# Nanobody swaps against a metal-dependent transcriptional regulator

The target is a metal-dependent transcriptional regulator from Candidatus Naiadarchaeales, possibly a single domain of it.

Target sequence: MRKSEIESREMYLKAIYNIQRYEHRNARPVDVSKYLEVSKASVSEMVKKMRKQKLLVYKQGTAIRLTKQGLIGARKVTHHYKVLEDFFKRVLKLSEERAAKEACDLEHFFADDTITRLKRLTDTYSK

Starting nanobody, numbered sequentially like the target: QVQLQESGGGLVQPGGSLRLSCAASGTSSIRILLGWYRQAPGKERELVASILFDGRRKYAESVEGRFTISRDNVKNTLYLQMNSLKPEDTAMYYCRDILKDSWGQGTQVTVSS

The two are predicted to dock like this:
């Protein structure tokens, strides 16, 4: 799978997950379109792909629901974001705006082990 | 039901600064996508700036470099720092929870010559 396809899929998982978590409802395709700033057609195409990959359940006219596999993926990329953001803020002393932007840009490209090591460094350094 | 209340508007001279605030109540959850909009007399509401809960920001071309959107998730408050104000910035400013399509009542900003 190409890096661009992995990045795109993870962006959708994160969007759907965050909408569900913080809006306390399942995401609608229009919510994902607004969150990611992509066309409704692009959302429709990706949702079809992710449904075939068993990452989500969706019926036209209803809300999107992540499967167990989809939730695992969404939690992973969300964890990567949080570790990177915290490292940028606490270790590198970047502003909130820049830490968030760079964490969002980079969350897709680190191995889990690297993220674990960054978390340990951050936790040790700020004490 | 989400309730949004803007404050911080007022009368200011060209070149001056104002900081708008938007307090949100009626929910304990983090709001995903928040924005500031403005409406000048006789014109449509336009997006001025938006911010995603993870810090991604977007600005209208007319305000980029002069305005800064920010949020405090602990205080559940959205801010708009407006610098180098111009008469063209005169408008009613509204905050909006974009996903819920919820609007505040607005706060007037007037930049007088």
């Amino acid at each position: 799978m190409r890096k661009s396809e992995i990045e795109s899929r993870e962006m959708y998982l994160k969007a759907i997950y965050n909408i569900q978590r913080y809006e306390h409802r399942n995401a609608r395709p229009v919510d994902v379109s607004k969150y990611l700033e992509v066309s409704k057609a692009s959302v429709s195409e990706m949702v079809k792909k992710m449904r075939k990959q068993k990452l989500l359940v969706y019926k036209q006219g209803t809300a999107i629901r992540l499967t167990k596999q989809g939730l695992i993926g969404a939690r992973k990329v969300t964890h990567h974001y949080k570790v990177l953001e915290d490292f940028f803020k606490r270790v590198l002393k970047l502003s909130e705006e820049r830490a968030a932007k760079e964490a969002c840009d980079l969350e897709h490209f680190f191995a889990d082990d690297t993220i674990t090591r960054l978390k340990r460094l951050t936790d040790t350094y700020s004490k | 039901q989400v309730q949004l209340q803007e404050s911080g508007g007022g009368l200011v001279q060209p070149g001056g600064s104002l900081r708008l605030s938007c307090a949100a109540s009626g929910t304990s959850s983090i709001r995903i996508l928040l924005g500031w909009y403005r409406q000048a007399p006789g014109k449509e509401r336009e997006l001025v700036a938006s911010i995603l809960f993870d810090g991604r920001r977007k600005y209208a071309e007319s305000v980029e470099g002069r305005f800064t959107i920010s949020r405090d998730n602990v205080k559940n408050t959205l801010y708009l720092q407006m610098n180098s104000l111009k008469p063209e910035d005169t408008a009613m400013y509204y905050c909006r929870d974009i996903l819920k399509d919820s609007w505040g009542q607005g706060t007037q900003v007037t930049v007088s010559s």

All structures and binding changes here are computed predictions, not measurements.

## CDR2 and CDR1 near target Y22 and Y35

Claim: the F53K+K58N variant and the starting design are predicted to bind about equally. True or false?

Result: False; the variant is predicted to bind worse. In the binder's CDR2, F53 rests against target N18, Y22 and Y35, and K58 against target E37. The variant has no reliable placement. Putting a charge among tyrosines or removing one beside a glutamate could each be responsible. The start remains the running best.

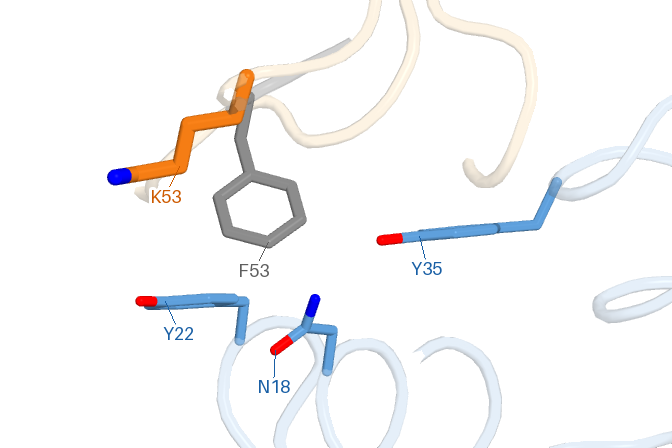
F53K beside target N18, Y22 and Y35, with the old side chain gray, the new one orange and target residues blue. These views use one predicted model apiece and draw its polar contacts as dashes; some don't hold up in repeat predictions, and the text doesn't count them.

How does predicted affinity change with R31P in CDR1?

Result: It falls sharply, and the binding pose becomes uncertain. Binder R31 has no steady target contact, so lost contacts do not explain this. Proline restricts the backbone and may disturb neighbouring I30 and I32, which both touch target Y22.

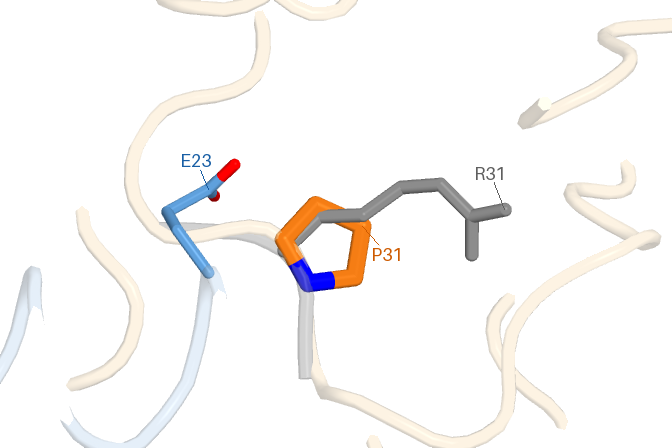
R31P near target E23, with the variant laid onto the earlier design's pose.

Is L52A+R57P in CDR2 predicted to enhance affinity, reduce it or leave it unchanged?

Result: Strongly affinity-reducing, with no dependable pose. Binder L52 lies against target Y35, and R57 forms a salt bridge with target E97. Alanine offers less packing surface and proline removes the charge, but their effects cannot be separated.

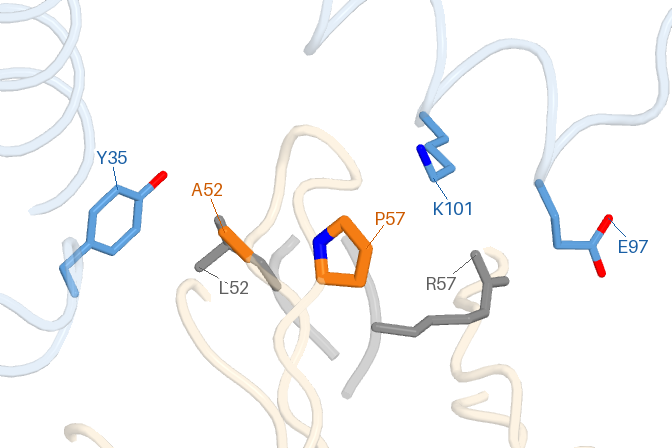
L52A+R57P with target Y35, E97 and K101.

True or false: L52P would cost the binder some predicted binding.

Result: False; predicted binding improves, and this becomes the running best. Proline keeps the contact with target Y35 while its neighbours rearrange. Binder R56 gains a salt bridge to target D105, and G55 replaces D54 in making a backbone hydrogen bond to target Y81. Proline may favor a useful CDR2 shape, even though F53 leaves target N18, and D54 loses its bridge to target K14 and nears the like-charged E85.

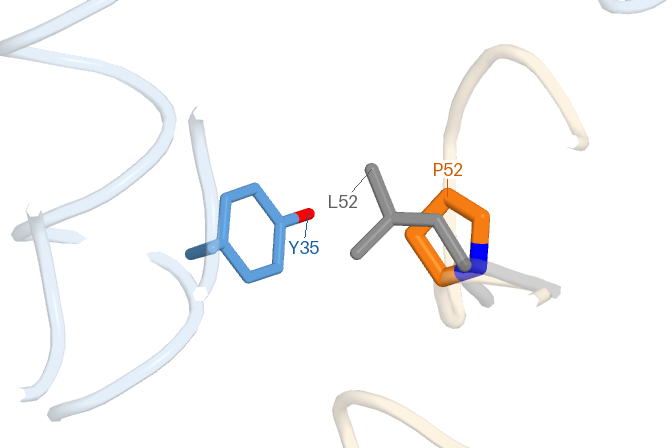
L52P against target Y35.

## CDR3 and the contact with target E97

Claim: S29T+L99R is predicted to bind about as well as the running best. True or false?

Result: False; predicted binding is far worse, and the pose is unresolved. Binder S29 in CDR1 only grazes target Y22 and H24, while L99 in CDR3 packs against target D31 and K34. Arginine may be too long or too close to that lysine's charge, though threonine could also contribute.

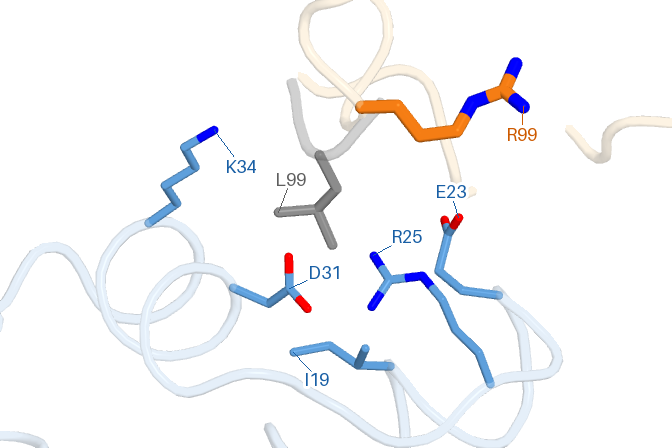
L99R near target I19, E23, R25, D31 and K34, laid onto the earlier design's pose.

What happens to predicted affinity with Y59I+L99F?

Result: It falls. Binder Y59 in CDR2 packs against target E97 and hydrogen-bonds to it; isoleucine has no hydroxyl and makes no lasting contact. Binder F99 reaches target I19, E23 and D31 but gives up K34. Either swap could account for the decline.

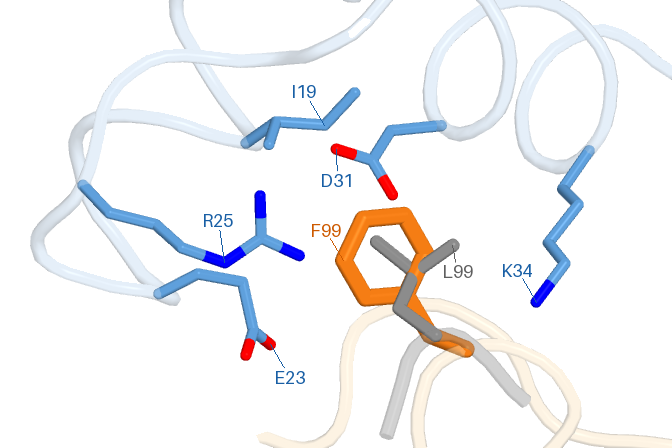
L99F among target I19, E23, R25, D31 and K34.

Categorise Y59D alone: is it expected to be affinity-enhancing, affinity-reducing or affinity-neutral?

Result: Affinity-reducing in the prediction. Aspartate, like isoleucine, loses target E97, and it shares that residue's negative charge. New contacts from binder L33 to target K34 and binder D54 to target N18 do not compensate. Tyrosine's reach and hydroxyl probably suit this position.

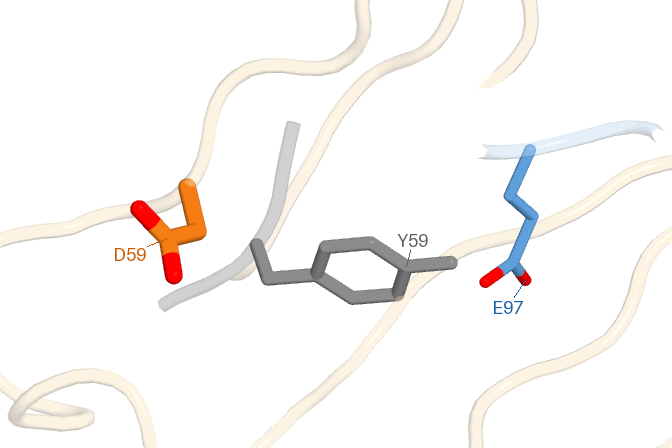
Y59D near target E97.

True or false: L99Q+K100R in CDR3 would lower predicted binding.

Result: True, by a large margin, and the binder finds no clear placement. Glutamine makes the side chain facing target D31 and K34 polar. Arginine keeps the charge that binder K100 uses to pair with target E23, but changes its geometry. The loss cannot be assigned to either alone.

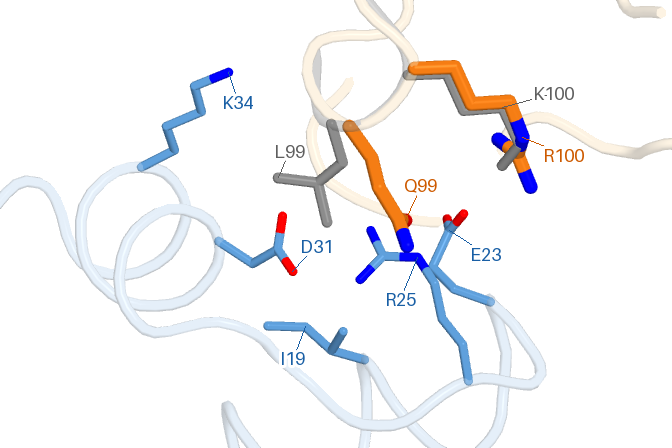
L99Q+K100R near target I19, E23, R25, D31 and K34, laid onto the earlier design's pose.

## Around target Y35 and E37

Claim: I30K+D54T and the running best have about equal predicted binding. True or false?

Result: True. Binder K30 still lies against target Y22, plausibly through its hydrocarbon stem. At binder position 54, threonine loses aspartate's backbone hydrogen bond to target Y35 and its packing against Y81, but also removes a like charge near E85. These effects may cancel. The swaps are not kept.

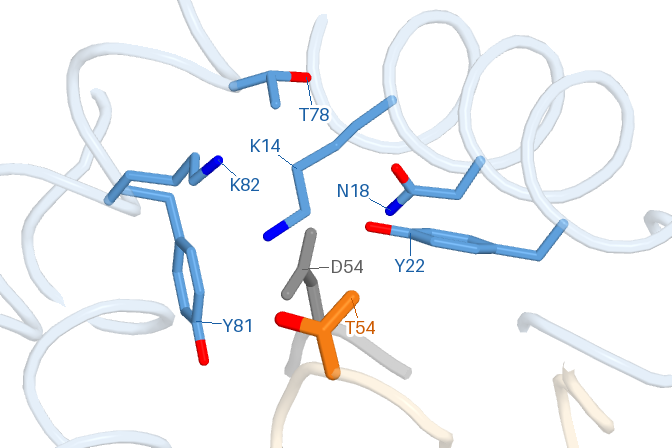
D54T among target K14, N18, Y22, T78, Y81 and K82.

Describe the change in predicted affinity from L33F+K58R.

Result: It holds about steady, and neither swap is carried forward. Binder F33 in CDR1 packs against target Y35, which leucine only brushed. Binder R58 preserves lysine's salt bridge with target E37 and adds a hydrogen bond to the Y35 backbone. Extra contacts bring no clear gain here.

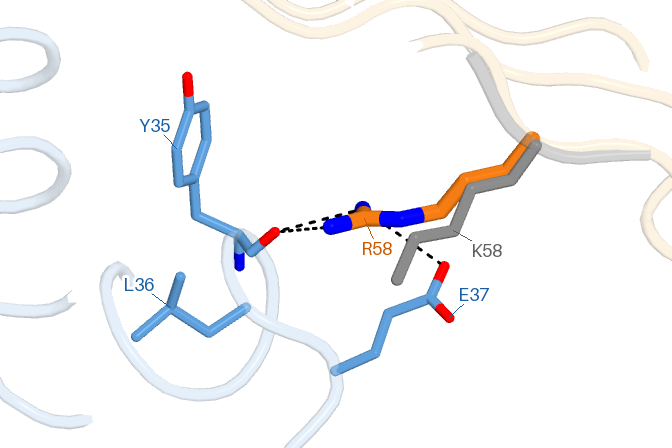
K58R beside target Y35, L36 and E37.

Where does I32V+S50R fall in the predictions: affinity-enhancing, affinity-reducing or affinity-neutral?

Result: Affinity-enhancing, and both swaps join the running best. Binder S50 in CDR2 hardly reaches target E37. Arginine forms a salt bridge with it and hydrogen-bonds to the backbone of target K34 and Y35. The smaller binder V32 trades target N18 and a backbone hydrogen bond to E23 for I19 and Y22, still touching E23 and Y35. Arginine's reach is an appealing explanation, but valine may share the credit.

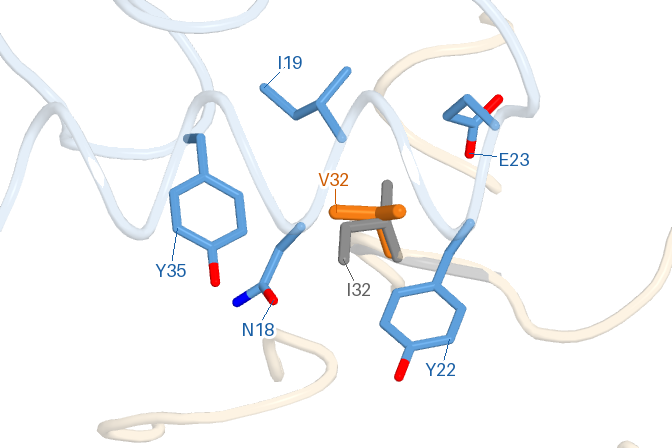
I32V among target N18, I19, Y22, E23 and Y35.

True or false: L99F alone would cost the running best some predicted binding.

Result: True, predicted binding is lost. Binder L99 now touches target I19, E23, D31 and K34, and phenylalanine again lets go of K34. Like-charge encounters of binder R96 with target K34 and binder D97 with target E23 disappear, yet this is not enough. The rigid ring probably fits less well than a branched aliphatic chain.

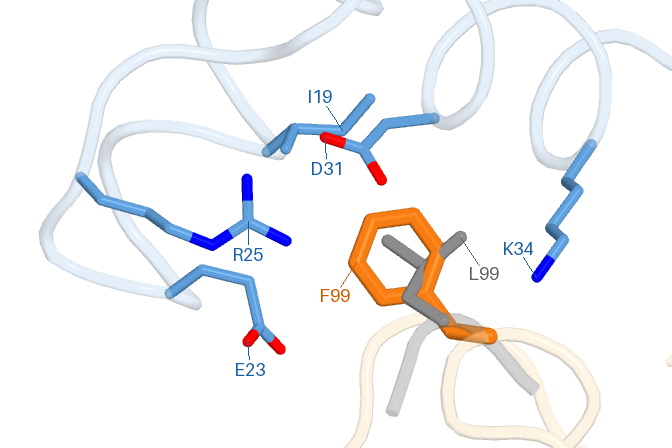
L99F beside target I19, E23, R25, D31 and K34.

Claim: R50G leaves predicted binding about equal to that of the running best. True or false?

Result: False; it is predicted to be far worse, with no settled pose. Glycine cannot supply arginine's bridge to target E37 or its hydrogen bonds to the K34 and Y35 backbone. This supports an anchoring role for binder R50, although glycine may also loosen the strand, since earlier designs held a pose with serine.

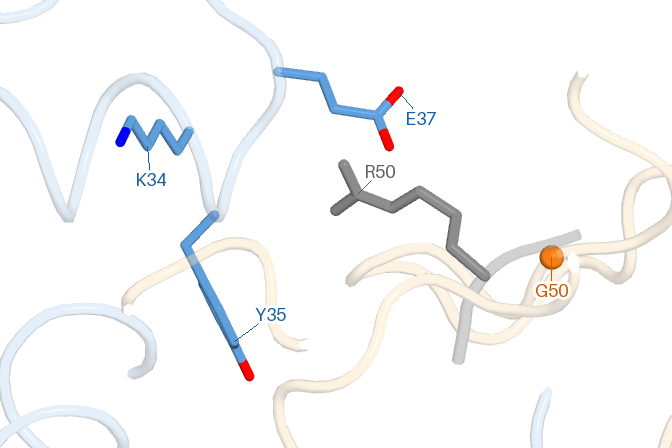
R50G near target K34, Y35 and E37.

How does predicted affinity respond to P52M+K58Y?

Result: It drops steeply, and the binder shifts. Binder M52 still meets target Y35, but Y58 loses lysine's bridge to target E37 and only skims M11. Binder L33 and F53 gain contacts, while V32 comes away from target I19, Y22 and E23. Losing either proline's constraint or lysine's charge could drive the move.

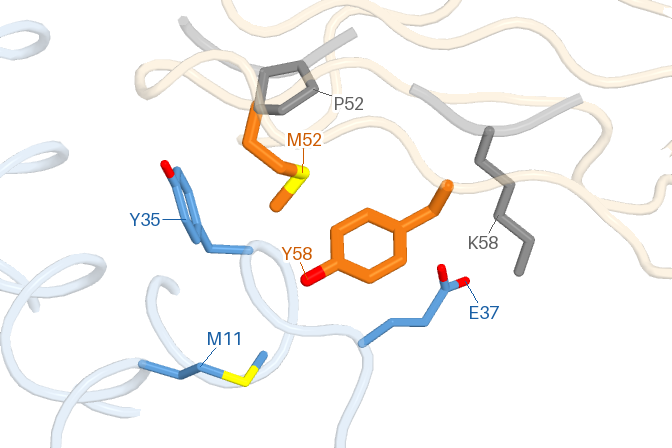
P52M+K58Y with target M11, Y35 and E37.

## The loops facing target Y22 and E23

Categorise the predicted effect of F53V+L99I: affinity-enhancing, affinity-reducing or affinity-neutral?

Result: Affinity-enhancing, giving a new running best. Binder V53 keeps target Y22 and adds N18. Binder I99 retains only target E23 and D31, but neighbouring I98 gains packing and a backbone hydrogen bond with target K34, and K100 packs against target E23. Binder D54 loses both a bridge to target K82 and its proximity to E85. Compact, branched side chains may let the loops settle better, though neither swap is tested alone.

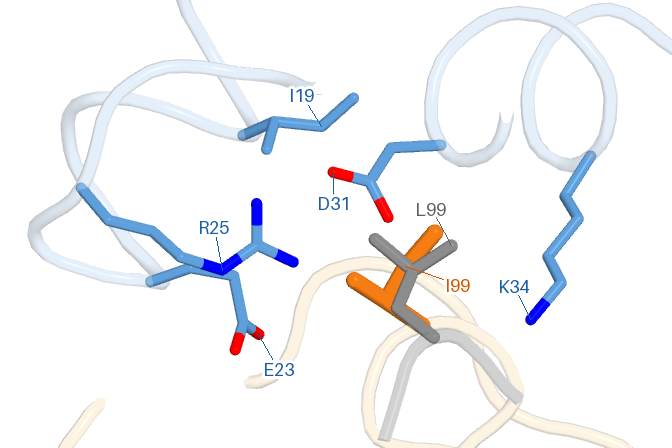
L99I among target I19, E23, R25, D31 and K34.

True or false: R31P+P52L would weaken predicted binding.

Result: True, predicted binding weakens. Binder P31 makes only glancing contact with target E23, and L52 still packs against target Y35. Binder D54 trades its backbone hydrogen bond from target Y35 to Y81, G55 loses its own to Y81, and R56 leaves target K101. This partly reverses the rearrangement seen with L52P, but R31P was also harmful alone, so both may contribute.

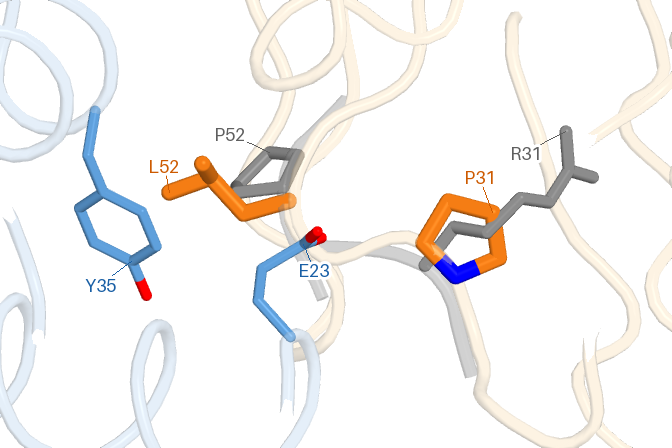
R31P+P52L with target E23 and Y35.

## What this target wants

The best design carries I32V+S50R+L52P+F53V+L99I. It is predicted to bind far better than the start, with a confidently modelled interface.

Final sequence: QVQLQESGGGLVQPGGSLRLSCAASGTSSIRVLLGWYRQAPGKERELVARIPVDGRRKYAESVEGRFTISRDNVKNTLYLQMNSLKPEDTAMYYCRDIIKDSWGQGTQVTVSS

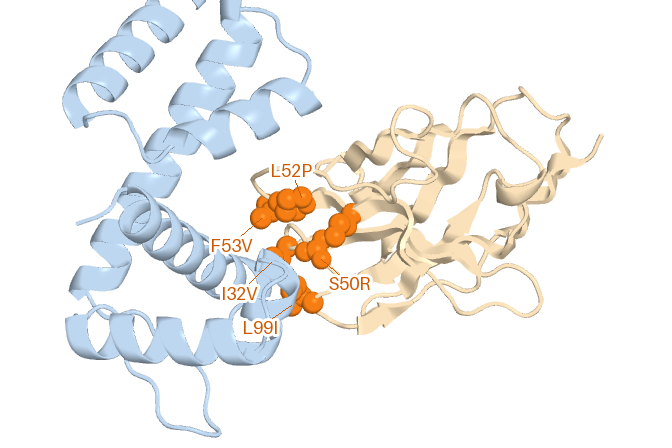
The final complex, with the target pale blue, the binder pale orange and side chains that differ from the start as orange spheres.

The predictions favor compact nonpolar side chains around target Y22 and Y35: valine at binder positions 32 and 53, and proline at 52, the only swap to help on its own. In CDR3 they favor branched aliphatic residues at 98 and 99, against target K34, E23 and D31.

Around that packing, they favor positive charges facing the target's acids: binder R50 and lysine or arginine at 58 for E37, R56 for D105, R57 for E97 and K100 for E23. Binder Y59 also holds target E97. Positions 30, 33 and 54 appear more tolerant, judging from paired swaps.

The predictions argue against proline at binder position 31, glycine at 50, aspartate at 59 and phenylalanine at 99. Polar or charged residues at 53 and 99, and loss of charge at 57 or 58, also look unfavorable, though these appear only alongside other swaps.